# A nanobody against the PB1 domain of auxin response factor 7

The starting design is a nanobody (VHH) that sits against the strands of its target, the PB1 domain of auxin response factor 7 from Arabidopsis thaliana, and reaches the neighboring loops and helices.

Target sequence: RTYTKVQKRGSVGRSIDVNRYRGYDELRHDLARMFGIEGQLEDPQTSDWKLVYVDHENDILLVGDDPWEEFVNCVQSIKILSSAEVQQMSLDGN

Starting design: QVQLVESGGALVQPGGSLRLSCAASGFTISGDDMRWYRQAPGKEREWVAGIWTSVGIISYEDSVEGRFTISRDDARNTVYLQMNSLKPEDTAVYYCAAKESYYPRRGKDYWGQGTQVTVSS

This is the structural model for those sequences.
Amino acid sequence: RTYTKVQKRGSVGRSIDVNRYRGYDELRHDLARMFGIEGQLEDPQTSDWKLVYVDHENDILLVGDDPWEEFVNCVQSIKILSSAEVQQMSLDGN
Amino acid sequence: QVQLVESGGALVQPGGSLRLSCAASGFTISGDDMRWYRQAPGKEREWVAGIWTSVGIISYEDSVEGRFTISRDDARNTVYLQMNSLKPEDTAVYYCAAKESYYPRRGKDYWGQGTQVTVSS
């Protein structure tokens, strides 16, 4: 599919064509603008928001860990998660 | 050798509850992404729930959210799926799966042999 749904709790969802982006930096900037959190997605290590995606096997993965072309081929949907949504997990991830 | 063994599947009436277990051996589950899948007769295997250690979340397929709970017991090296308010459409063979932790990101999946859940009067 050429369109990818992007969701953030409390916001209206969006659809994007990931093929129109040149890489992760451009994607992060555009998503931050769309959802009104400019400057808050661009550095994954200091953000209160975590950018994840669901792949074709329904695994949930961090955006940015794969080569861009592999991500584009695998992505089914994108989620922008708050720190609270992430920290609900009680499992030891060390 | 890595092994996952599911148990707890049974015949149960609509509205009933079951707790499935997935005992792991040959590796420690605390570092892996752990998932439950199910496959009904004549249908493709579908994802049900996951503990996504790599990203720090637990997630559920929409039709089971609020009824099913995935959890982990590190002392027993076991993952559970608590299934409440069971419906006939939940009838399936349930499979536990683990994604091998990897660097770079190319982990293998390991699967159990499945446990049968039947929801019928």
């Amino acid at each position: 599919r050429t369109y990818t749904k992007v969701q953030k709790r409390g916001s209206v969802g969006r659809s994007i064509d990931v093929n129109r982006y040149r890489g992760y930096d451009e994607l992060r900037h555009d998503l931050a603008r769309m959802f009104g959190i400019e400057g808050q997605l661009e550095d994954p290590q200091t953000s209160d928001w975590k950018l994840v995606y669901v792949d074709h096997e329904n695994d949930i993965l961090l955006v940015g860990d794969d080569p861009w072309e592999e991500f584009v081929n695998c992505v089914q949907s994108i989620k922008i998660l708050s720190s609270a949504e992430v920290q609900q997990m009680s499992l030891d991830g060390n | 050798q890595v092994q996952l063994v599911e148990s707890g599947g049974a015949l149960v009436q609509p509205g009933g509850s079951l707790r499935l277990s997935c005992a792991a051996s040959g590796f420690t589950i605390s570092g892996d992404d752990m998932r439950w899948y199910r496959q009904a007769p004549g249908k493709e295997r579908e994802w049900v729930a996951g503990i996504w250690t790599s990203v720090g979340i637990i997630s559920y397929e929409d039709s089971v959210e609020g009824r099913f709970t995935i959890s982990r017991d590190d002392a027993r090296n076991t993952v559970y799926l608590q299934m409440n308010s069971l419906k006939p459409e939940d009838t399936a063979v349930y499979y536990c799966a683990a994604k091998e932790s990897y660097y770079p990101r190319r982990g293998k999946d390991y699967w159990g042999q499945g446990t049968q859940v039947t929801v019928s009067s």

All structures and binding outcomes here are computed predictions, and none comes from an assay. Residues are numbered sequentially along each chain, not by an antibody scheme.

CDR2 supplies most of the nonpolar contact. Its Trp52 lies against target Asp59 and Ile60, Val55 and Ile57 also cover the patch around target Ile60, and Ile51 and Ile58 meet target Met89. The binder's Arg35 and Lys99 form salt bridges with target Asp59, and its Arg105 pairs with target Asp66.

Each mutant is compared with the parent sequence, meaning the best design up to that point.

## CDR3 and the acidic surface

Y103R+P104G is a better predicted binder than the starting design and becomes the parent sequence. Neither Tyr103 nor Pro104 in CDR3 keeps a steady contact. Their replacements only graze the target, Arg103 at target Asp66 and Gly104 at target Leu61 and Asp66.

The firmer gains lie elsewhere: binder Arg105 adds a salt bridge to target Asp55, and binder Tyr37 a hydrogen bond to target Asp59. Glycine may let the loop settle, while added positive charge may suit this acidic surface, but the mutant cannot separate the two.

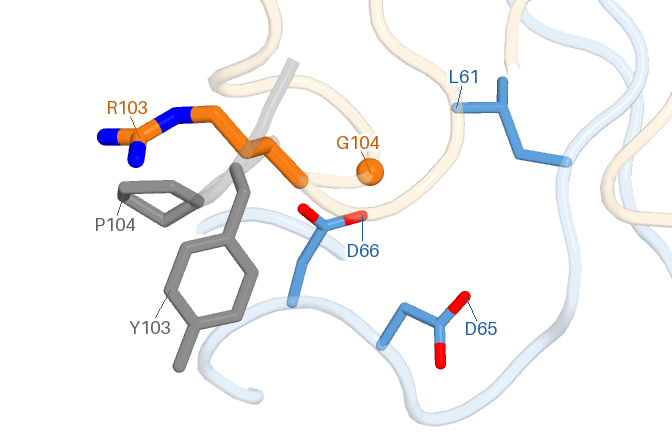
Y103R+P104G beside target Leu61, Asp65 and Asp66, with old side chains in gray, new ones in orange and target residues in blue. These views use one predicted model apiece and draw its polar contacts as dashes; the discussion ignores those that don't recur across predictions.

## The CDR2 turn

S54R is predicted to boost binding greatly and is carried forward. Binder Ser54 only brushes target Lys50 and Leu62. Arginine lies along target Leu62, forms a salt bridge with target Asp65 and makes a backbone hydrogen bond to target Lys50. The likely advantage is reach, since its long stem can cover a leucine while its charged tip meets an aspartate.

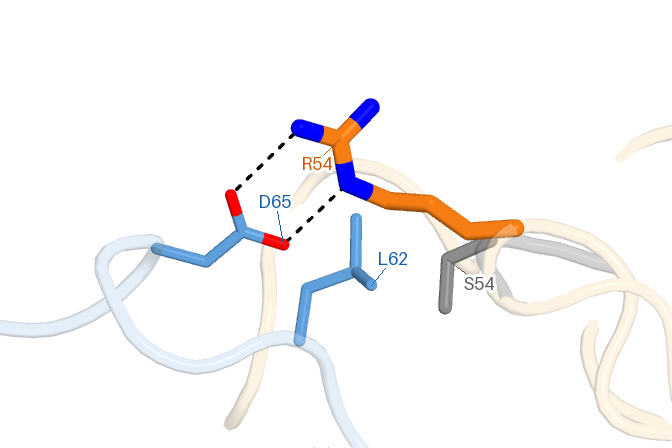
S54R with target Leu62 and Asp65.

G56N scores far below the parent sequence and is dropped. Binder Gly56 sits in glancing contact with target Lys50, Val86 and Met89, whereas the mutant has no reliable placement on the target. The turn may need glycine's small size or backbone freedom, though there are no new contacts to confirm this.

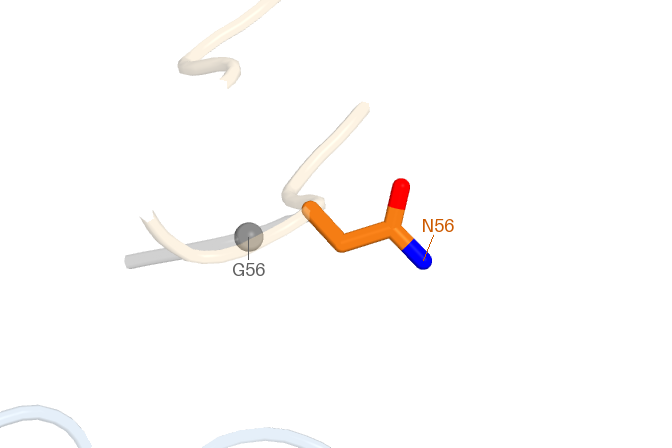
G56N with the old binder overlaid on the new pose, and no target residue near enough to draw.

## Around binder position 105

I58Y+R105K+R106V scores about level with the parent sequence, which stays in place. In CDR2, Tyr58 keeps isoleucine's contact with target Met89 and adds target Gln87. In CDR3, Arg105 bridges target Asp55 and Glu70; lysine bridges target Asp55 and Glu57 instead, retaining the backbone hydrogen bond to target Asp66.

Binder Val106 rests against target Glu70, where Arg106 only skims target Asp66 and Pro67, and binder Lys99 loses its bridge to target Asp59. Gains and losses may simply cancel.

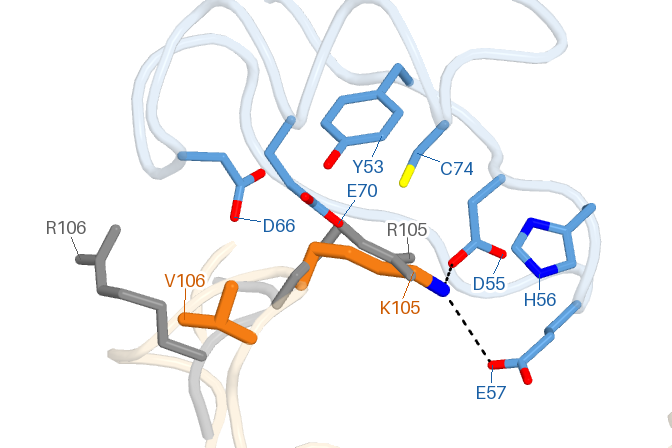
R105K+R106V among target residues including Asp55, Glu57, Asp66, Glu70 and Cys74.

D33N+W52F+R105P is a slightly poorer predicted binder and is not kept. Binder Pro105 still lies against target Leu61, Asp66, Glu70 and Cys74, but gives up arginine's salt bridges and hydrogen bond. In CDR1, Asp33 hardly reaches target Ile60, while Asn33 hydrogen-bonds to that residue's backbone and to target Asp59. Binder Phe52 covers the same residues as tryptophan.

The pose shifts, with binder Arg35 gaining a bridge to target Glu57 and binder Lys99 losing its own. The new polar contacts may offset much of the loss at position 105.

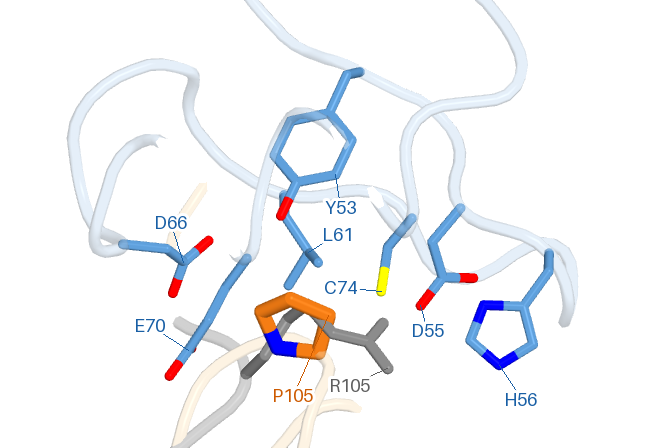
R105P with target residues including Asp55, Leu61, Asp66, Glu70 and Cys74.

## Binder position 54 and its neighbors

R54N+G56H+I57D is expected to reduce affinity sharply and is discarded. No dependable pose emerges. The swaps remove the arginine that pairs with target Asp65, enlarge the turn's glycine, and put a charge in place of an isoleucine that touches target Ile60, Leu81 and Val86. Any of these could hurt, and G56N suggests that losing the glycine might be enough.

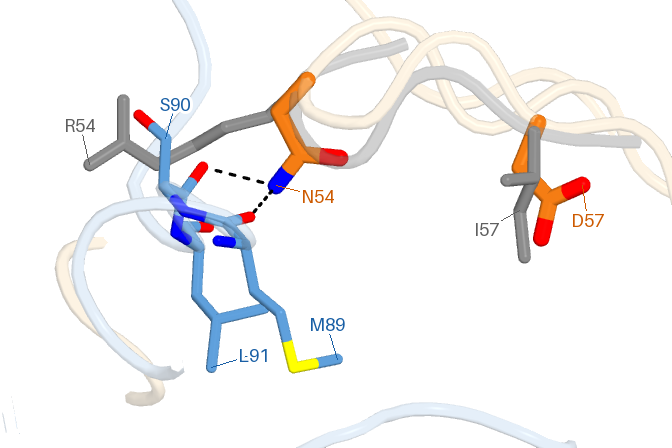
R54N+I57D with target Met89, Ser90 and Leu91, the old binder overlaid on the new pose.

R54E+G104Y is a far poorer predicted binder, so the parent sequence stands. The nanobody adopts a different pose, in which Glu54 has none of arginine's contacts and instead makes a backbone hydrogen bond to target Gln45. Binder Tyr104 finds no steady partner, whereas glycine skims target Leu61, Asp65 and Asp66. Repulsion between the glutamate and target Asp65 is plausible, as is crowding by the tyrosine.

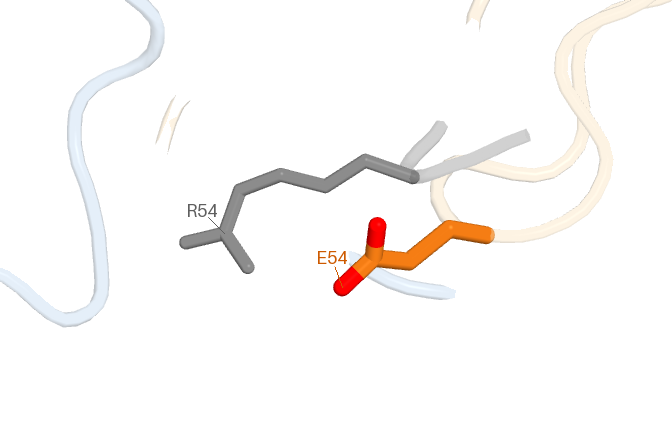
R54E with the old binder superimposed on the new pose, and no target residue within drawing distance.

## The CDR3 arginines

R105M is predicted to diminish binding greatly and is not kept. Methionine only grazes target Asp66, losing the salt bridges to target Asp55 and Glu70. The pose shifts: binder Ile57 and Ile58 gain contacts around target Met89, but binder Arg54 no longer rests on target Leu62 and Asp65.

A long neutral chain appears unable to hold this acidic site. Lysine and even proline fare much better here, although both come with other swaps, so charge probably helps without being indispensable.

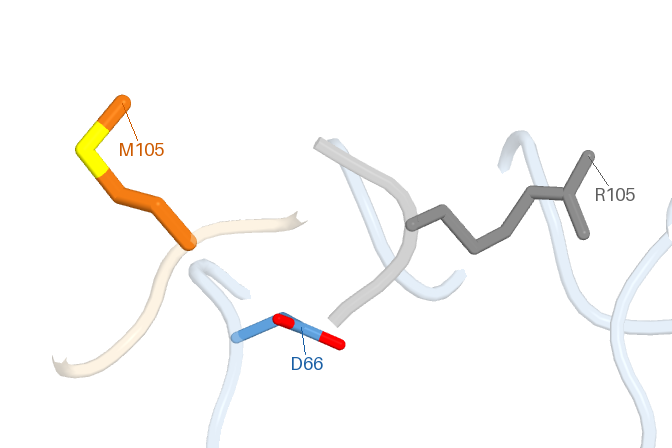
R105M beside target Asp66, with the old binder laid over the new pose.

D32Y+W52F+R103L scores far below the parent sequence and is dropped. Beforehand, binder Asp32 has no steady contact, Trp52 covers target Asp59 and Ile60, and binder Arg103 just reaches target Asp66. The mutant cannot be placed with confidence, so contacts do not reveal which swap is responsible.

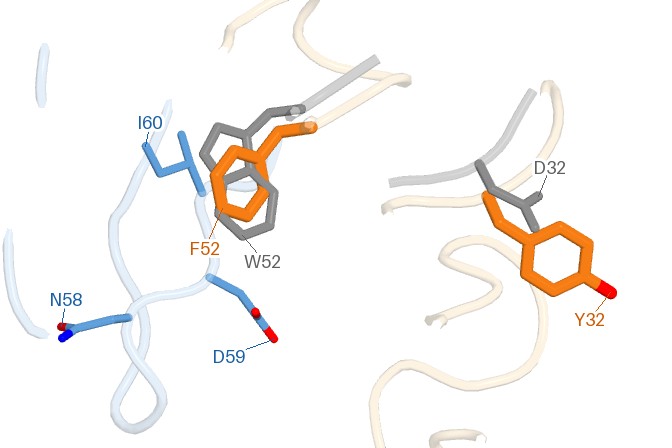
D32Y+W52F with target Asn58, Asp59 and Ile60.

R103L alone is expected to reduce affinity and is also set aside. Leucine brushes target Asp66 just as arginine does, and framework residues Arg72 and Asp74 even gain contacts with target Met89 and Leu91. The contacts do not explain the loss, though longer-range attraction between arginine and the acidic surface could. The drop is smaller than in the preceding mutant, suggesting that D32Y, W52F or their combination adds a cost there.

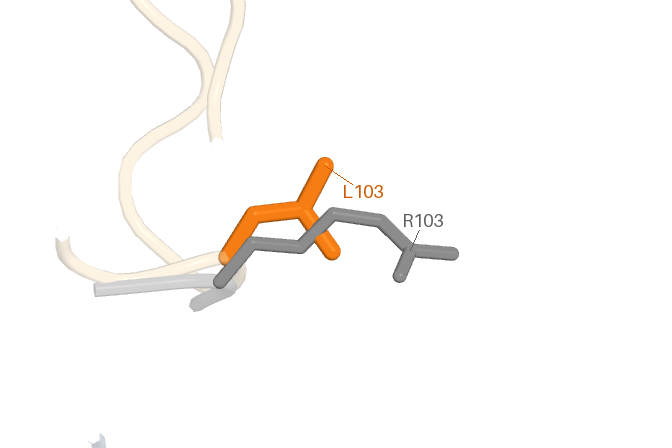
R103L, with no target residue close enough to show.

## CDR1 and the nonpolar face of CDR2

I29V+G31T+W52F scores slightly above the parent sequence and replaces it. The two CDR1 positions make no steady target contact before or after, and binder Phe52 keeps tryptophan's hold on target Asp59 and Ile60.

Nearby, binder Ile57 trades target Leu81 for Met89. Binder Ile58 moves its side-chain contact to target Leu91 and forms a backbone-to-backbone hydrogen bond with target Met89. This adjustment may explain the small gain, but no single swap can take the credit.

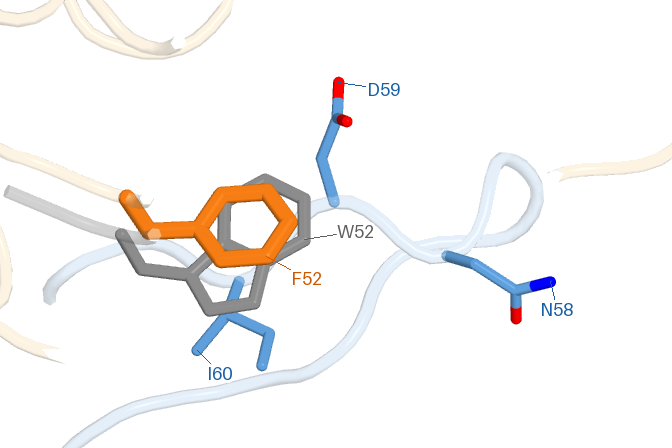
W52F against target Asn58, Asp59 and Ile60.

F52P+V55H is predicted to diminish binding severely and is discarded. In the parent sequence, Phe52 covers target Asp59 and Ile60, while binder Val55 nestles among target Val52, Ile60, Leu61 and Leu62. The mutant has no trustworthy pose. Proline removes the aromatic ring and may distort the backbone, and histidine may be too large and polar for valine's site.

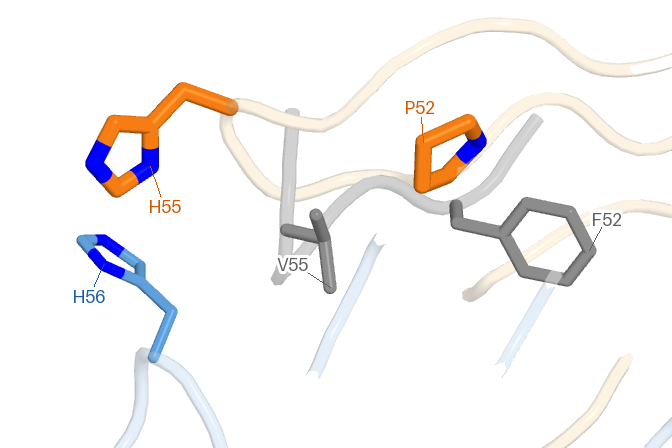
F52P+V55H near target His56, with the old binder overlaid on the new pose.

V55I+R106V is a far poorer predicted binder and is not carried forward. Binder Ile55 retains all of valine's partners, including the backbone hydrogen bond to target Lys50. In this parent sequence, Arg106 lies against target Pro67 and bridges target Glu70, whereas Val106 merely grazes target Asp66. Despite some new contacts elsewhere, binder Ile51 and Ile58 lose target Leu91, and the backbone bond to target Met89 disappears.

The lost salt bridge or the extra bulk at position 55 could be responsible. R106V also appears in an earlier, neutral mutant, but it removes no salt bridge there, so the blame cannot be assigned to V55I.

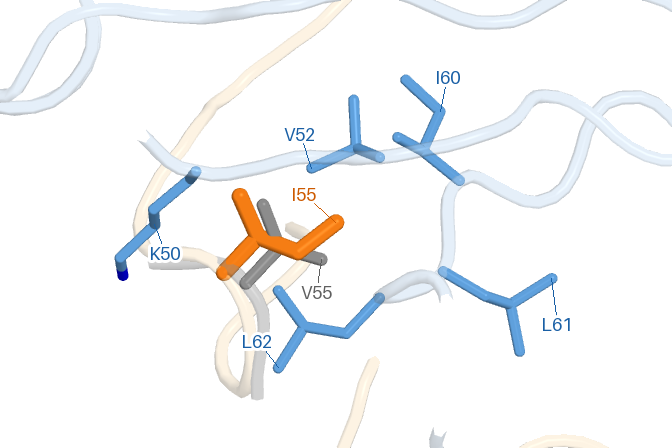
V55I among target Lys50, Val52, Ile60, Leu61 and Leu62.

## The base of CDR3

E100D is expected to enhance affinity slightly and joins the parent sequence. Neither glutamate nor aspartate at this binder position steadily touches the target, and binder Arg105 loses its contact with target Leu61. The contacts do not account for the gain; the shorter side chain may subtly alter the loop.

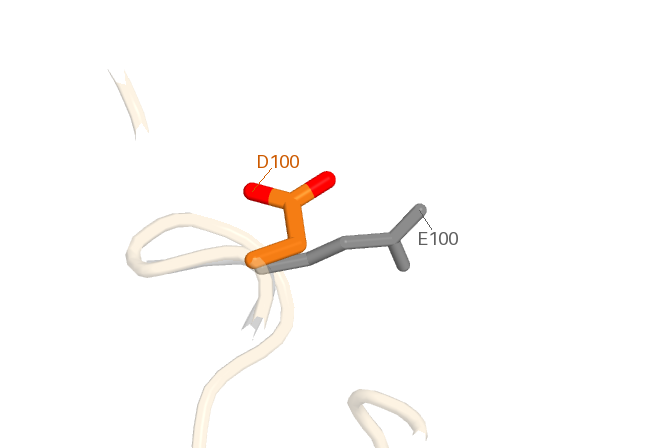
E100D, with no target residue near enough to draw.

K99R leaves predicted binding essentially unchanged, so lysine stays. Binder Arg99 keeps the salt bridge to target Asp59 and adds another to target Glu57. Binder Arg35 and Tyr37 gain contacts with target Asp59, and binder Arg105 regains target Leu61. The extra contacts bring no clear benefit, perhaps because lysine already supplies the useful charge.

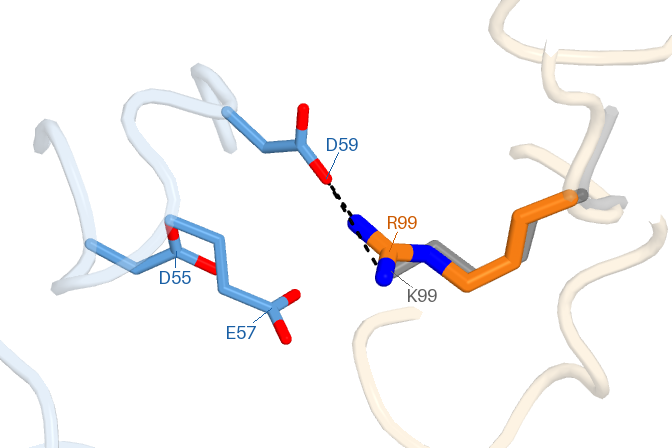
K99R with target Asp55, Glu57 and Asp59.

## The whole interface

The best design carries I29V+G31T+W52F+S54R+E100D+Y103R+P104G. It is a far better predicted binder than the starting design, and its interface is modelled with moderate confidence.

Final design: QVQLVESGGALVQPGGSLRLSCAASGFTVSTDDMRWYRQAPGKEREWVAGIFTRVGIISYEDSVEGRFTISRDDARNTVYLQMNSLKPEDTAVYYCAAKDSYRGRRGKDYWGQGTQVTVSS

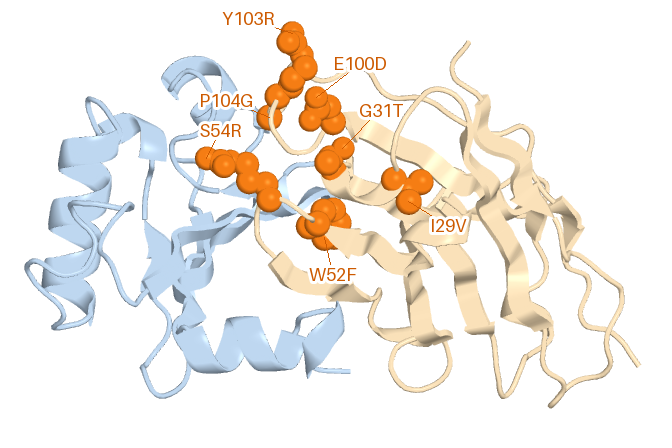
The final complex, with the target in pale blue, the binder in pale orange and side chains that differ from the start as orange spheres.

## What the target wants from a binder

The predictions favor a close-fitting nonpolar CDR2 flanked by positive charge. On the binder, that means an aromatic ring at 52, valine at 55 and isoleucine at 57 around target Ile60, with glycine at 56. Binder Ile51 and Ile58 extend the contact to target Met89 and Leu91.

Among the binder's charges, Arg54 facing target Asp65 and Arg105 facing target Asp55 have the clearest support. Arginine is also favored over leucine at binder position 103, despite little direct contact. Binder Arg35 and either lysine or arginine at 99 pair with target Asp59.

The predictions argue against asparagine at binder position 56 and methionine at 105. Less certainly, because the swaps come in combination, they also disfavor acidic residues at 54 or 57, proline at 52, and larger side chains at 55 or 104.